Client: The target is a putative chorismate mutase: MDLADIRREIDQVDDELVNLLEKRMELVSQVVAYKQSSGRAILDRAREQAILDKVAAHVENKQYVETIVDSFADLMRHSREYQNKNLS

The starting antibody Fv is: VH: EVQLVESGAEVKKPGSSVKVSCKASGDYFRYAAISWVRQAPGQGLEWMGGILPVLGLINYAQKFQGRVTITADESTSTAYMELSSLRSEDTAVYYCARQLLAFIKALDPNLERFVWGQGTTVTVSS VL: QSALTQPASVSGSLGQSVTISCTGSSSDMGDDNIVSWYQQHPGKAPNLMIYDGKRQSGVSNRFSGSKSGNTASLTISGLQAEDEADYYCSSESSNSWEVFGGGTKLTVL

A model of the two together, with the target as the first chain:
Amino acid sequence: MDLADIRREIDQVDDELVNLLEKRMELVSQVVAYKQSSGRAILDRAREQAILDKVAAHVENKQYVETIVDSFADLMRHSREYQNKNLS
Amino acid sequence: EVQLVESGAEVKKPGSSVKVSCKASGDYFRYAAISWVRQAPGQGLEWMGGILPVLGLINYAQKFQGRVTITADESTSTAYMELSSLRSEDTAVYYCARQLLAFIKALDPNLERFVWGQGTTVTVSS
Amino acid sequence: QSALTQPASVSGSLGQSVTISCTGSSSDMGDDNIVSWYQQHPGKAPNLMIYDGKRQSGVSNRFSGSKSGNTASLTISGLQAEDEADYYCSSESSNSWEVFGGGTKLTVL
């Protein structure tokens, strides 16, 4: 497999990733609506820590565990930023 | 095997500030929640605030909001707590405490997930 | 005023059992709150004994933690002289990372 073939396969994975990220943001928007109606705080440190540990447990090739955990941490940080902008 | 090392004791005047450091040994500092907890002489434990670098989280107890600043330097594996506008009631031992994400135990089984520093005594007197 | 209420002191004889209670509001001690127990000997940093009902590595099986309603309990069985210390509960709540009880001095008679 040459570099062009590898890049083509990455592009296909990225298309699926964009679709999943959009679905995730639709669910985050429902969380915003729930928090607005209930007055519940955006931040839930214990939940976010548990999510990262669950992500780590699902990674089969442990060479990637730190990178994948960091990527999810960034997703959650950006999600909190989105929630903060849309609650005020 | 000391995994958290705090800076030395300090004597301060009222109205000044103190900055305490907490250096963690080993890798994985970005996955550590660092809390600051103080204990005045003969009194109980009081949480002041915490930082968790991987998630970009910093929180302060309401009592200290506006007076405490907590930071972390991942390049030196060091957390800092600065308390301003000191009063005699701030005389206490200041502890840092580390809680690693649980998955780190699988990466380095020798790291203690939960560890406390030995404390930094801060005395505020005129 | 501590957010979590503990008795100021408890005592027990060598070989007996004692239970230390820790009570808070539903927001501080509800089903979703993680409760910890710390032991502190004079002049030393606190030592985590129980996290979310689980004994930490190196902690004797004489120590156990439980929680029912808004009350957590630390039970120490087979009391030994070295168990004489201060004991603190704490909880992780949605509003802060940790709130502590006022502490309990255990005296071994």

Consultant: Every structure and outcome here is a computed prediction, untested by experiment.

Client: Numbering each chain sequentially, with H: for heavy and L: for light, is H:tyrosine 31 to asparagine plus H:leucine 101 to arginine a predicted gain-of-affinity change?

Consultant: No, it reduces predicted affinity. H:Asn31 still hydrogen bonds to target Asp70 but lacks the ring that lay against Glu66 and Asp70. H:Arg101 trades contact with target Leu52 for a salt bridge to Asp53, while the backbones of H:Ala102 and H:Phe103 lose their hydrogen bonds to that aspartate. These losses may outweigh the new bridge.

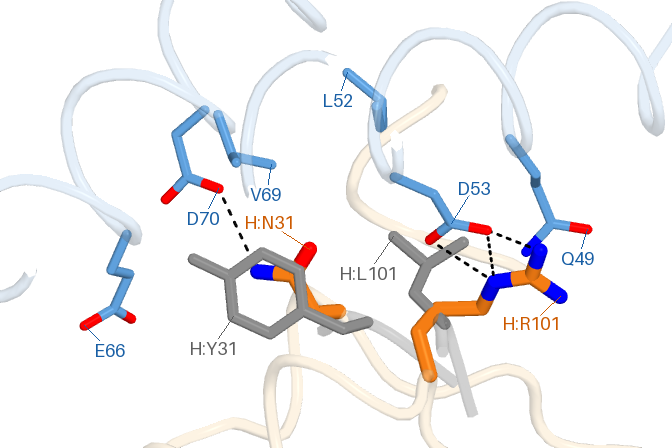
H:Tyrosine 31 to asparagine and H:leucine 101 to arginine near target Leu52, Asp53, Glu66 and Asp70, with old side chains gray, new ones orange and target residues blue. The close-ups each come from a single predicted structure, whose polar contacts are dashed; some don't hold up in repeat predictions, and the text doesn't count them.

Client: Is H:leucine 52 to isoleucine expected to make the binder stickier?

Consultant: Yes, it is predicted to be stickier, and becomes the working design. H:Ile52 keeps target Gln49 and also reaches Arg45, perhaps because branching nearer the backbone fits better here. H:Leu57 gives up target Arg45, and L:Ser94 settles against target Asp44.

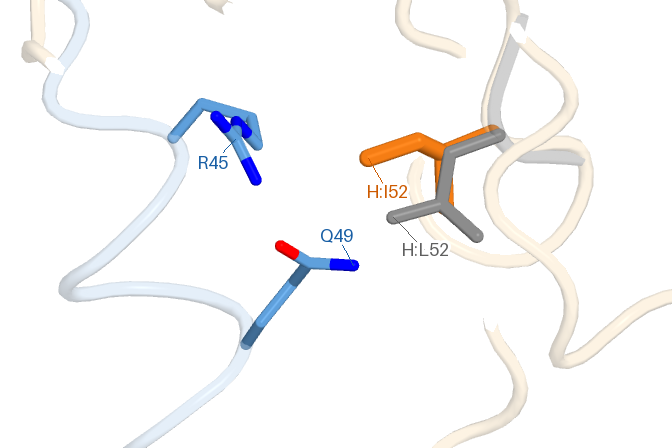
H:Leucine 52 to isoleucine beside target Arg45 and Gln49.

Client: Does H:arginine 113 to histidine strengthen the binder's modelled hold?

Consultant: No, modelled binding gets weaker. The arginine only grazes target Asp53, and histidine finds no lasting partner. H:Leu101 also loses that aspartate, and H:Arg30 comes near the like-charged target Arg77. A positive charge near Asp53 may help even with little direct contact.

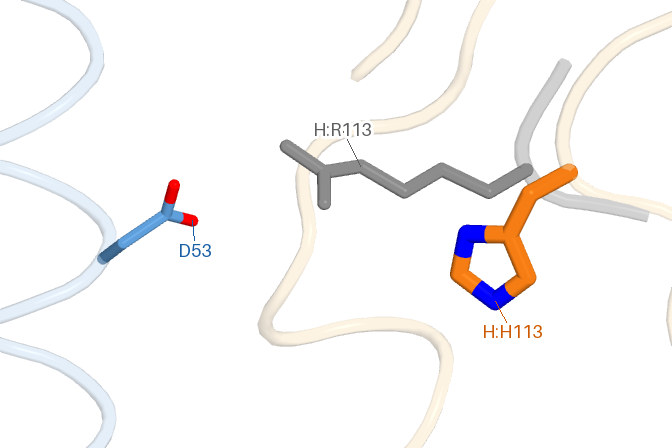
H:Arginine 113 to histidine near target Asp53.

Client: Is H:leucine 57 to aspartate expected to make it stickier?

Consultant: No, it is predicted to be less sticky. The leucine rests against target Leu43 and Arg80. Aspartate keeps Arg80 but loses Leu43 and sits near Glu48, where the negative charges probably repel. The backbone hydrogen bond between L:Trp97 and target Arg45 also goes.

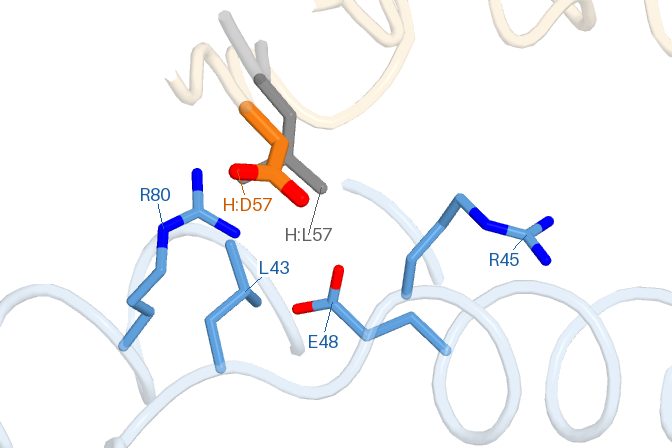
H:Leucine 57 to aspartate among target Leu43, Arg45, Glu48 and Arg80.

Client: Does the H:arginine 30 to asparagine variant gain or lose predicted affinity?

Consultant: Neither; computed affinity is roughly conserved, and the working design keeps arginine. Its salt bridge to target Asp70 disappears and asparagine makes no stable contact, so that bridge seems to contribute little.

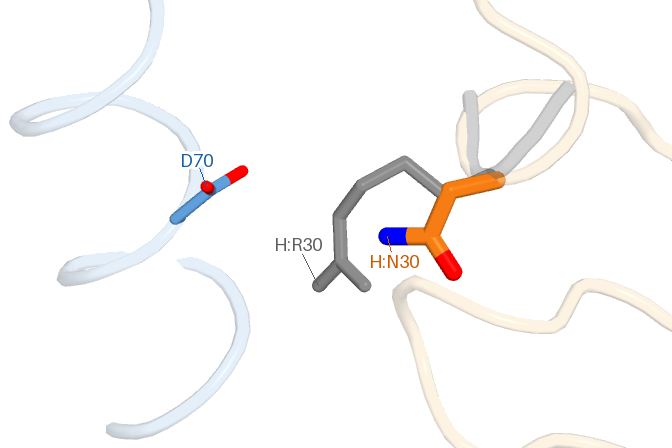
H:Arginine 30 to asparagine near target Asp70.

Client: Take H:leucine 55 to tyrosine, H:leucine 57 to tryptophan, L:serine 94 to arginine and L:tryptophan 97 to glutamate. Is tighter binding predicted, making that variant worth synthesizing?

Consultant: No, it is predicted to bind far worse. H:Tyr55 preserves the leucine's contacts, while H:Trp57 exchanges target Arg80 for Arg45. L:Arg94 leaves target Asp44 and approaches the positive Arg40, and L:Glu97 loses the tryptophan's hold on target Arg45. Repulsion and lost packing are plausible causes, but no single replacement can be blamed.

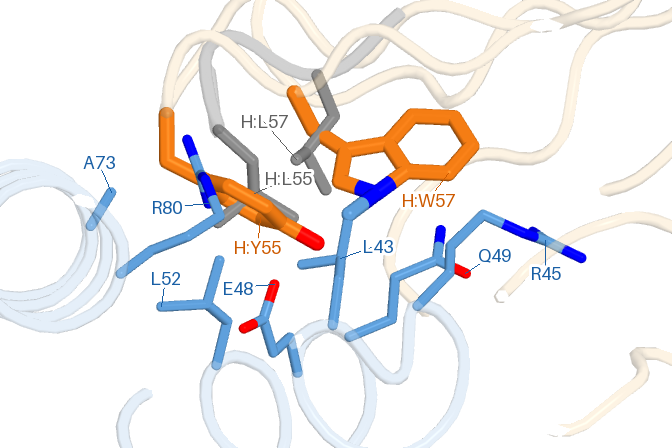
H:Leucine 55 to tyrosine and H:leucine 57 to tryptophan near target Leu43, Arg45, Glu48 and Arg80.

Client: Is H:leucine 101 to alanine with H:phenylalanine 103 to leucine computed to be a gain-of-affinity pair?

Consultant: No, it sharply reduces predicted affinity. H:Leu101 lies against target Gln49, Leu52 and Asp53, and H:Phe103 covers target Ala56, Val65 and Val69. Shrinking both probably removes important nonpolar packing, though the variant cannot be placed reliably enough to read its contacts.

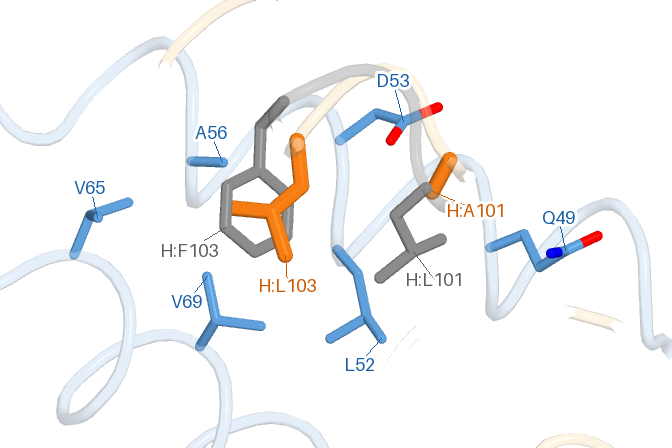
H:Leucine 101 to alanine and H:phenylalanine 103 to leucine with target Leu52, Asp53, Ala56, Val65 and Val69.

Client: Are H:isoleucine 52 to leucine, H:proline 53 to leucine, H:valine 54 to isoleucine and H:leucine 57 to isoleucine together predicted to make it stickier?

Consultant: No, it is expected to be less sticky. H:Leu53 brushes target Arg77, H:Ile54 gains a backbone hydrogen bond to it, and H:Ile57 retains the old contacts. However, H:Leu52 loses target Arg45, and H:Tyr31 loses packing against target Glu66 and Val69. Undoing the earlier gain at H:52 probably contributes.

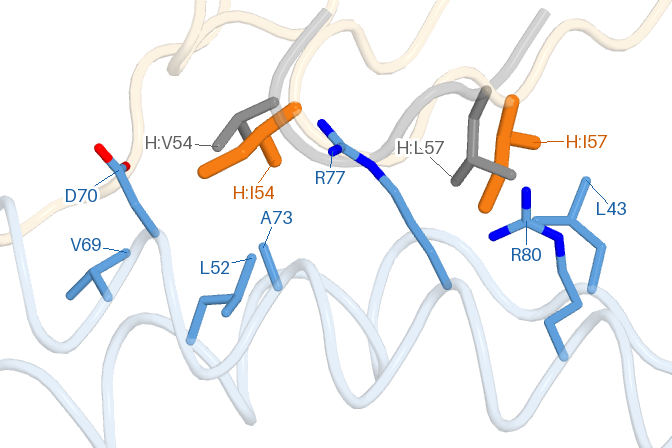
H:Valine 54 to isoleucine and H:leucine 57 to isoleucine near target Leu43, Ala73, Arg77 and Arg80.

Client: Does H:tyrosine 28 to lysine with H:alanine 33 to tryptophan strengthen the modelled hold?

Consultant: Yes, predicted binding strengthens, and both enter the working design. H:Lys28 turns packing against target Glu66 into a salt bridge. Where alanine only skimmed target Gln49, H:Trp33 lies against target Arg45, although L:Trp97 loses its backbone hydrogen bond there. Aromatic rings suit arginine's flat, charged end, but either replacement could explain the gain.

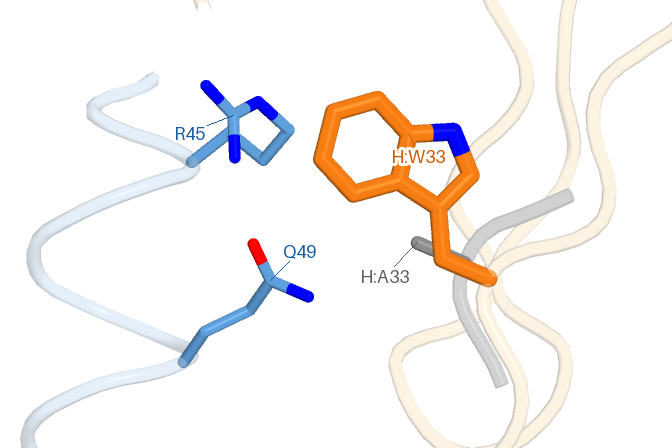
H:Alanine 33 to tryptophan beside target Arg45 and Gln49.

Client: Is H:leucine 107 to aspartate predicted to make it stickier?

Consultant: No, it is modelled as less sticky. Leucine touches target Val65, whereas aspartate holds on to nothing. A carboxylate probably suits neither that nonpolar side chain nor the neighbouring Glu66.

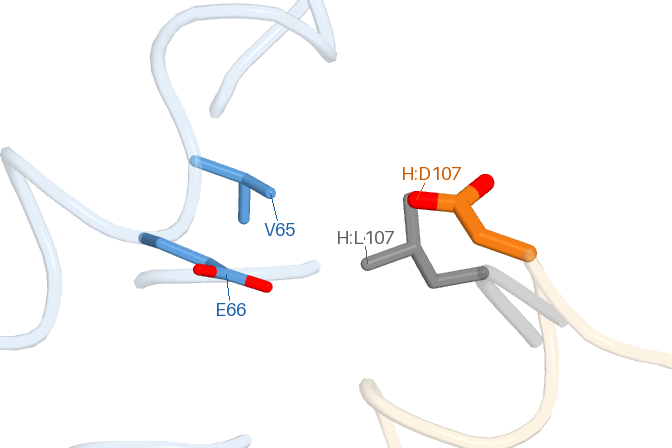
H:Leucine 107 to aspartate near target Val65 and Glu66.

Client: Explain whether computed affinity rises or falls on combining H:arginine 30 to lysine, H:isoleucine 52 to tyrosine, H:leucine 57 to tryptophan and H:phenylalanine 103 to tyrosine.

Consultant: Predicted affinity falls steeply. H:Lys30 still bridges to target Asp70, and H:Tyr103 keeps the phenylalanine's contacts. H:Tyr52 and H:Trp57 add hydrogen bonds to target Gln49 and Glu48, respectively. Yet H:Trp57 loses target Leu43, H:Leu107 loses target Val65 and L:Trp97 loses target Arg45. The larger rings may disturb neighbouring packing, though the contacts hardly explain so large a drop.

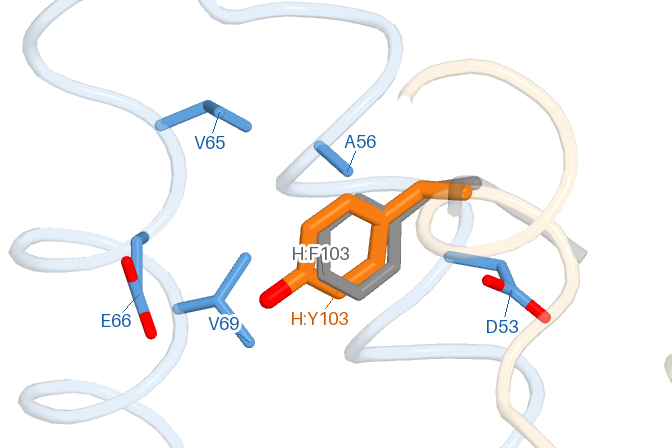
H:Phenylalanine 103 to tyrosine near target Asp53, Ala56, Val65 and Val69.

Client: Judging by predicted binding, is a variant with H:leucine 101 to asparagine, H:isoleucine 104 to valine, H:alanine 106 to isoleucine and L:glutamate 98 to tyrosine worth synthesizing?

Consultant: Yes, likely so: predicted binding improves, and it becomes the working design. In place of leucine's packing against target Gln49 and Leu52, H:Asn101 hydrogen bonds to the target's Gln49 backbone and Asp53. H:Ile106 newly reaches target Lys62, and H:Phe103 adds packing against target Leu52 and Asp53. H:Val104 and L:Tyr98, like their predecessors, make no lasting contact. A short amide seems well matched to this polar spot, but its contribution is not isolated.

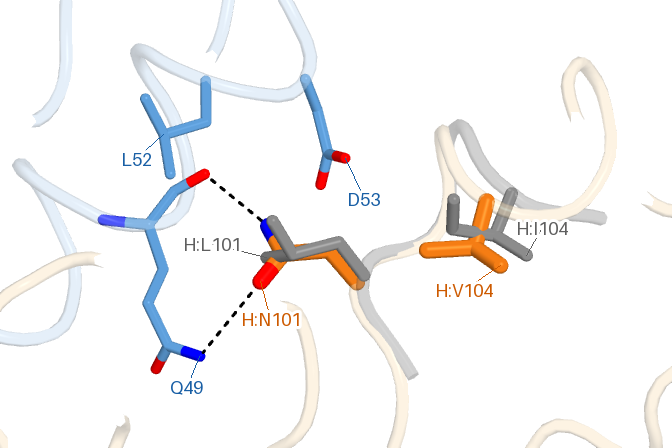
H:Leucine 101 to asparagine and H:isoleucine 104 to valine with target Gln49, Leu52 and Asp53.

Client: Is H:glycine 56 to tryptophan expected to be a gain-of-affinity replacement?

Consultant: No, predicted affinity is about unchanged, so glycine stays. It scarcely reaches target Arg80, while tryptophan leans on Arg77. Meanwhile H:Leu55 loses target Gln49, which may cancel any benefit.

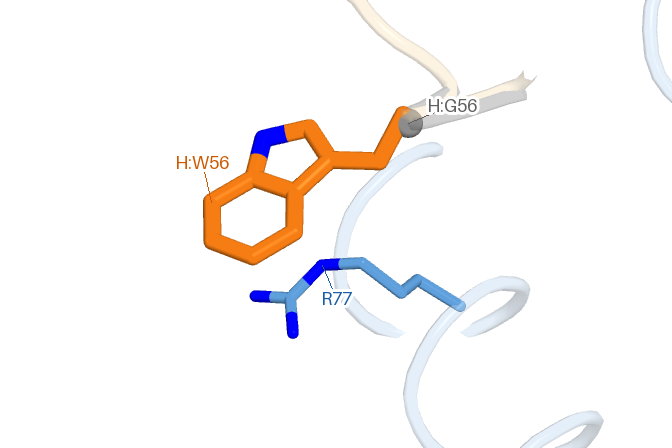
H:Glycine 56 to tryptophan beside target Arg77.

Client: Is combining H:isoleucine 52 to leucine, H:leucine 57 to threonine, H:alanine 102 to serine and L:tryptophan 97 to phenylalanine expected to make it stickier?

Consultant: No, it is predicted to be less sticky. H:Thr57 swaps packing for hydrogen bonds to target Glu48 and Arg80, and H:Ser102 adds a hydrogen bond to target Asp53. But H:Leu52 and L:Phe97 both lose target Arg45, and H:Leu55 shifts from target Gln49 and Leu52 toward Met76 and Arg77. The polar gains apparently cannot repay the lost packing.

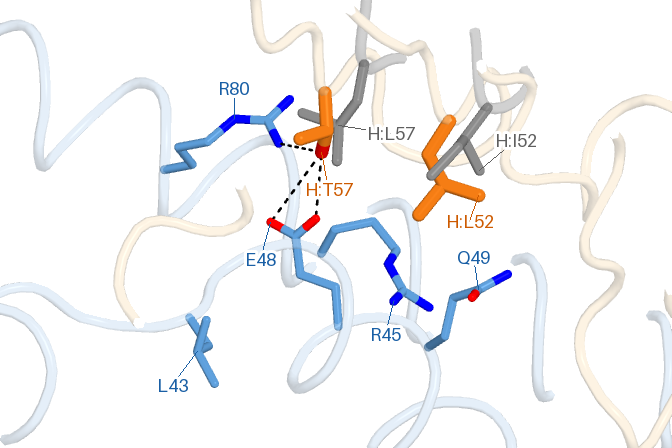
H:Leucine 57 to threonine and H:isoleucine 52 to leucine near target Arg45, Glu48, Gln49 and Arg80.

Client: Do H:isoleucine 52 to leucine, H:proline 53 to alanine, H:leucine 55 to histidine and L:serine 94 to arginine together strengthen the predicted hold?

Consultant: No, modelled binding gets much weaker. H:Leu52 and L:Trp97 lose target Arg45, and H:53 stays out of contact. H:His55 leaves target Glu48, Gln49 and Leu52 for Met76 and Arg80. L:Arg94 forms a salt bridge with target Asp44 but sacrifices serine's hydrogen bonds to Asp44 and the Ala46 backbone. Several losses may be adding up.

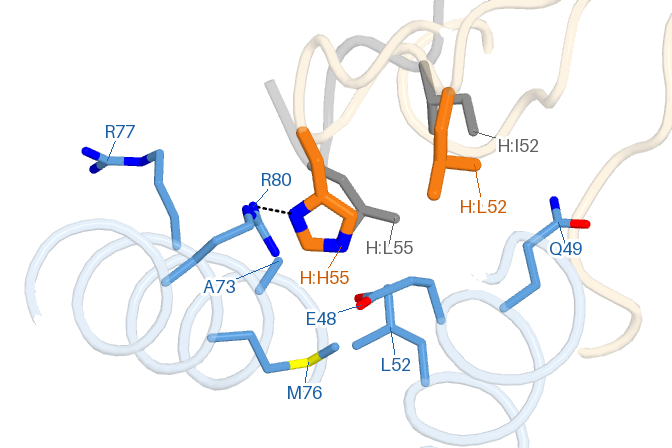
H:Leucine 55 to histidine and H:isoleucine 52 to leucine near target Glu48, Gln49, Leu52, Met76 and Arg80.

Client: Is L:serine 93 to histidine expected to make it stickier?

Consultant: No, it is predicted to be far less sticky. The backbone hydrogen bond to target Arg45 survives, and H:Leu55 loses target Gln49. That same loss accompanies the harmless tryptophan at H:56, so the contacts do not explain this result.

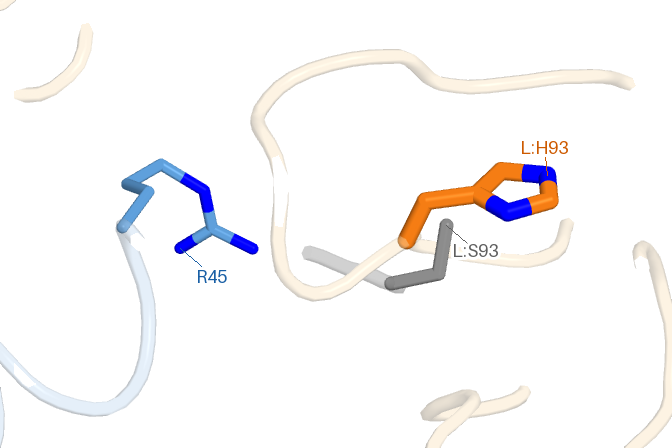
L:Serine 93 to histidine beside target Arg45.

Client: Does H:glycine 56 to glutamine with L:tryptophan 97 to tyrosine gain or lose computed affinity?

Consultant: It loses predicted affinity. H:Gln56 reaches target Arg77, but L:Tyr97 loses target Arg45 and H:Leu55 loses target Gln49. Since H:56 tolerates even tryptophan, the smaller ring at L:97 is the likelier cause, though it is not tested alone.

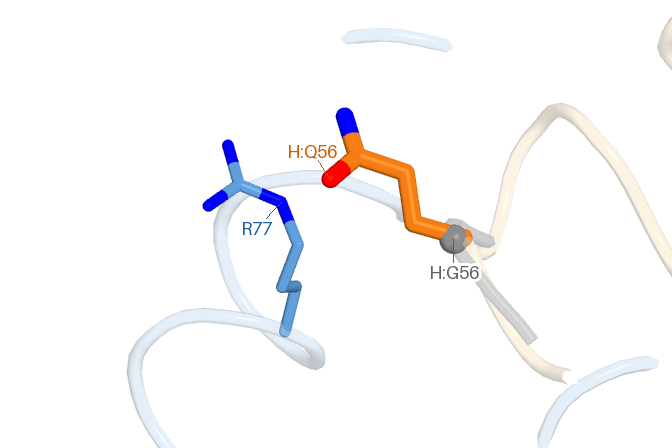
H:Glycine 56 to glutamine beside target Arg77.

Client: Which design is best overall?

Consultant: The working design carrying H:Lys28, H:Trp33, H:Ile52, H:Asn101, H:Val104, H:Ile106 and L:Tyr98, predicted to bind far better than the start, with a confidently modelled interface: VH: EVQLVESGAEVKKPGSSVKVSCKASGDKFRYAWISWVRQAPGQGLEWMGGIIPVLGLINYAQKFQGRVTITADESTSTAYMELSSLRSEDTAVYYCARQLNAFVKILDPNLERFVWGQGTTVTVSS VL: QSALTQPASVSGSLGQSVTISCTGSSSDMGDDNIVSWYQQHPGKAPNLMIYDGKRQSGVSNRFSGSKSGNTASLTISGLQAEDEADYYCSSESSNSWYVFGGGTKLTVL

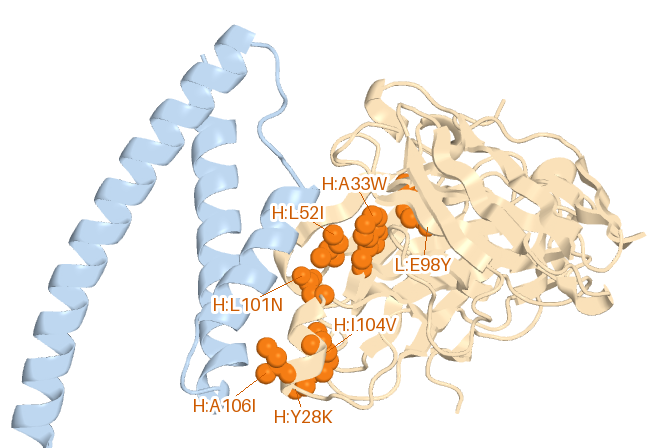
The final complex, with the target pale blue, the binder pale orange and side chains that differ from the start as orange spheres.

Client: What does this target want from a binder?

Consultant: The predictions favor surrounding target Arg45 with a branched H:Ile52 and the broad rings of H:Trp33 and L:Trp97, while small serines at L:93 and L:94 hydrogen bond to the same stretch. They favor leucines at H:55 and H:57 against target Leu52, Ala73 and Leu43, and nonpolar H:Phe103 and H:Leu107 over target Ala56, Val65 and Val69, with H:Ile106 against target Lys62.

For the acidic residues, they favor hydrogen bonds to target Asp53 from H:Asn101 and the following backbone, with H:Arg113 retained, and H:Lys28 and H:Tyr31 facing target Glu66 and Asp70. Several of these preferences rest on combined replacements, while H:30 and H:56 each tolerate a lone change.

The predictions disfavor aspartate at H:57 or H:107, histidine at L:93, shrinking H:101 and H:103 together, and adding bulk or polar contacts at the cost of existing packing, particularly around target Arg45.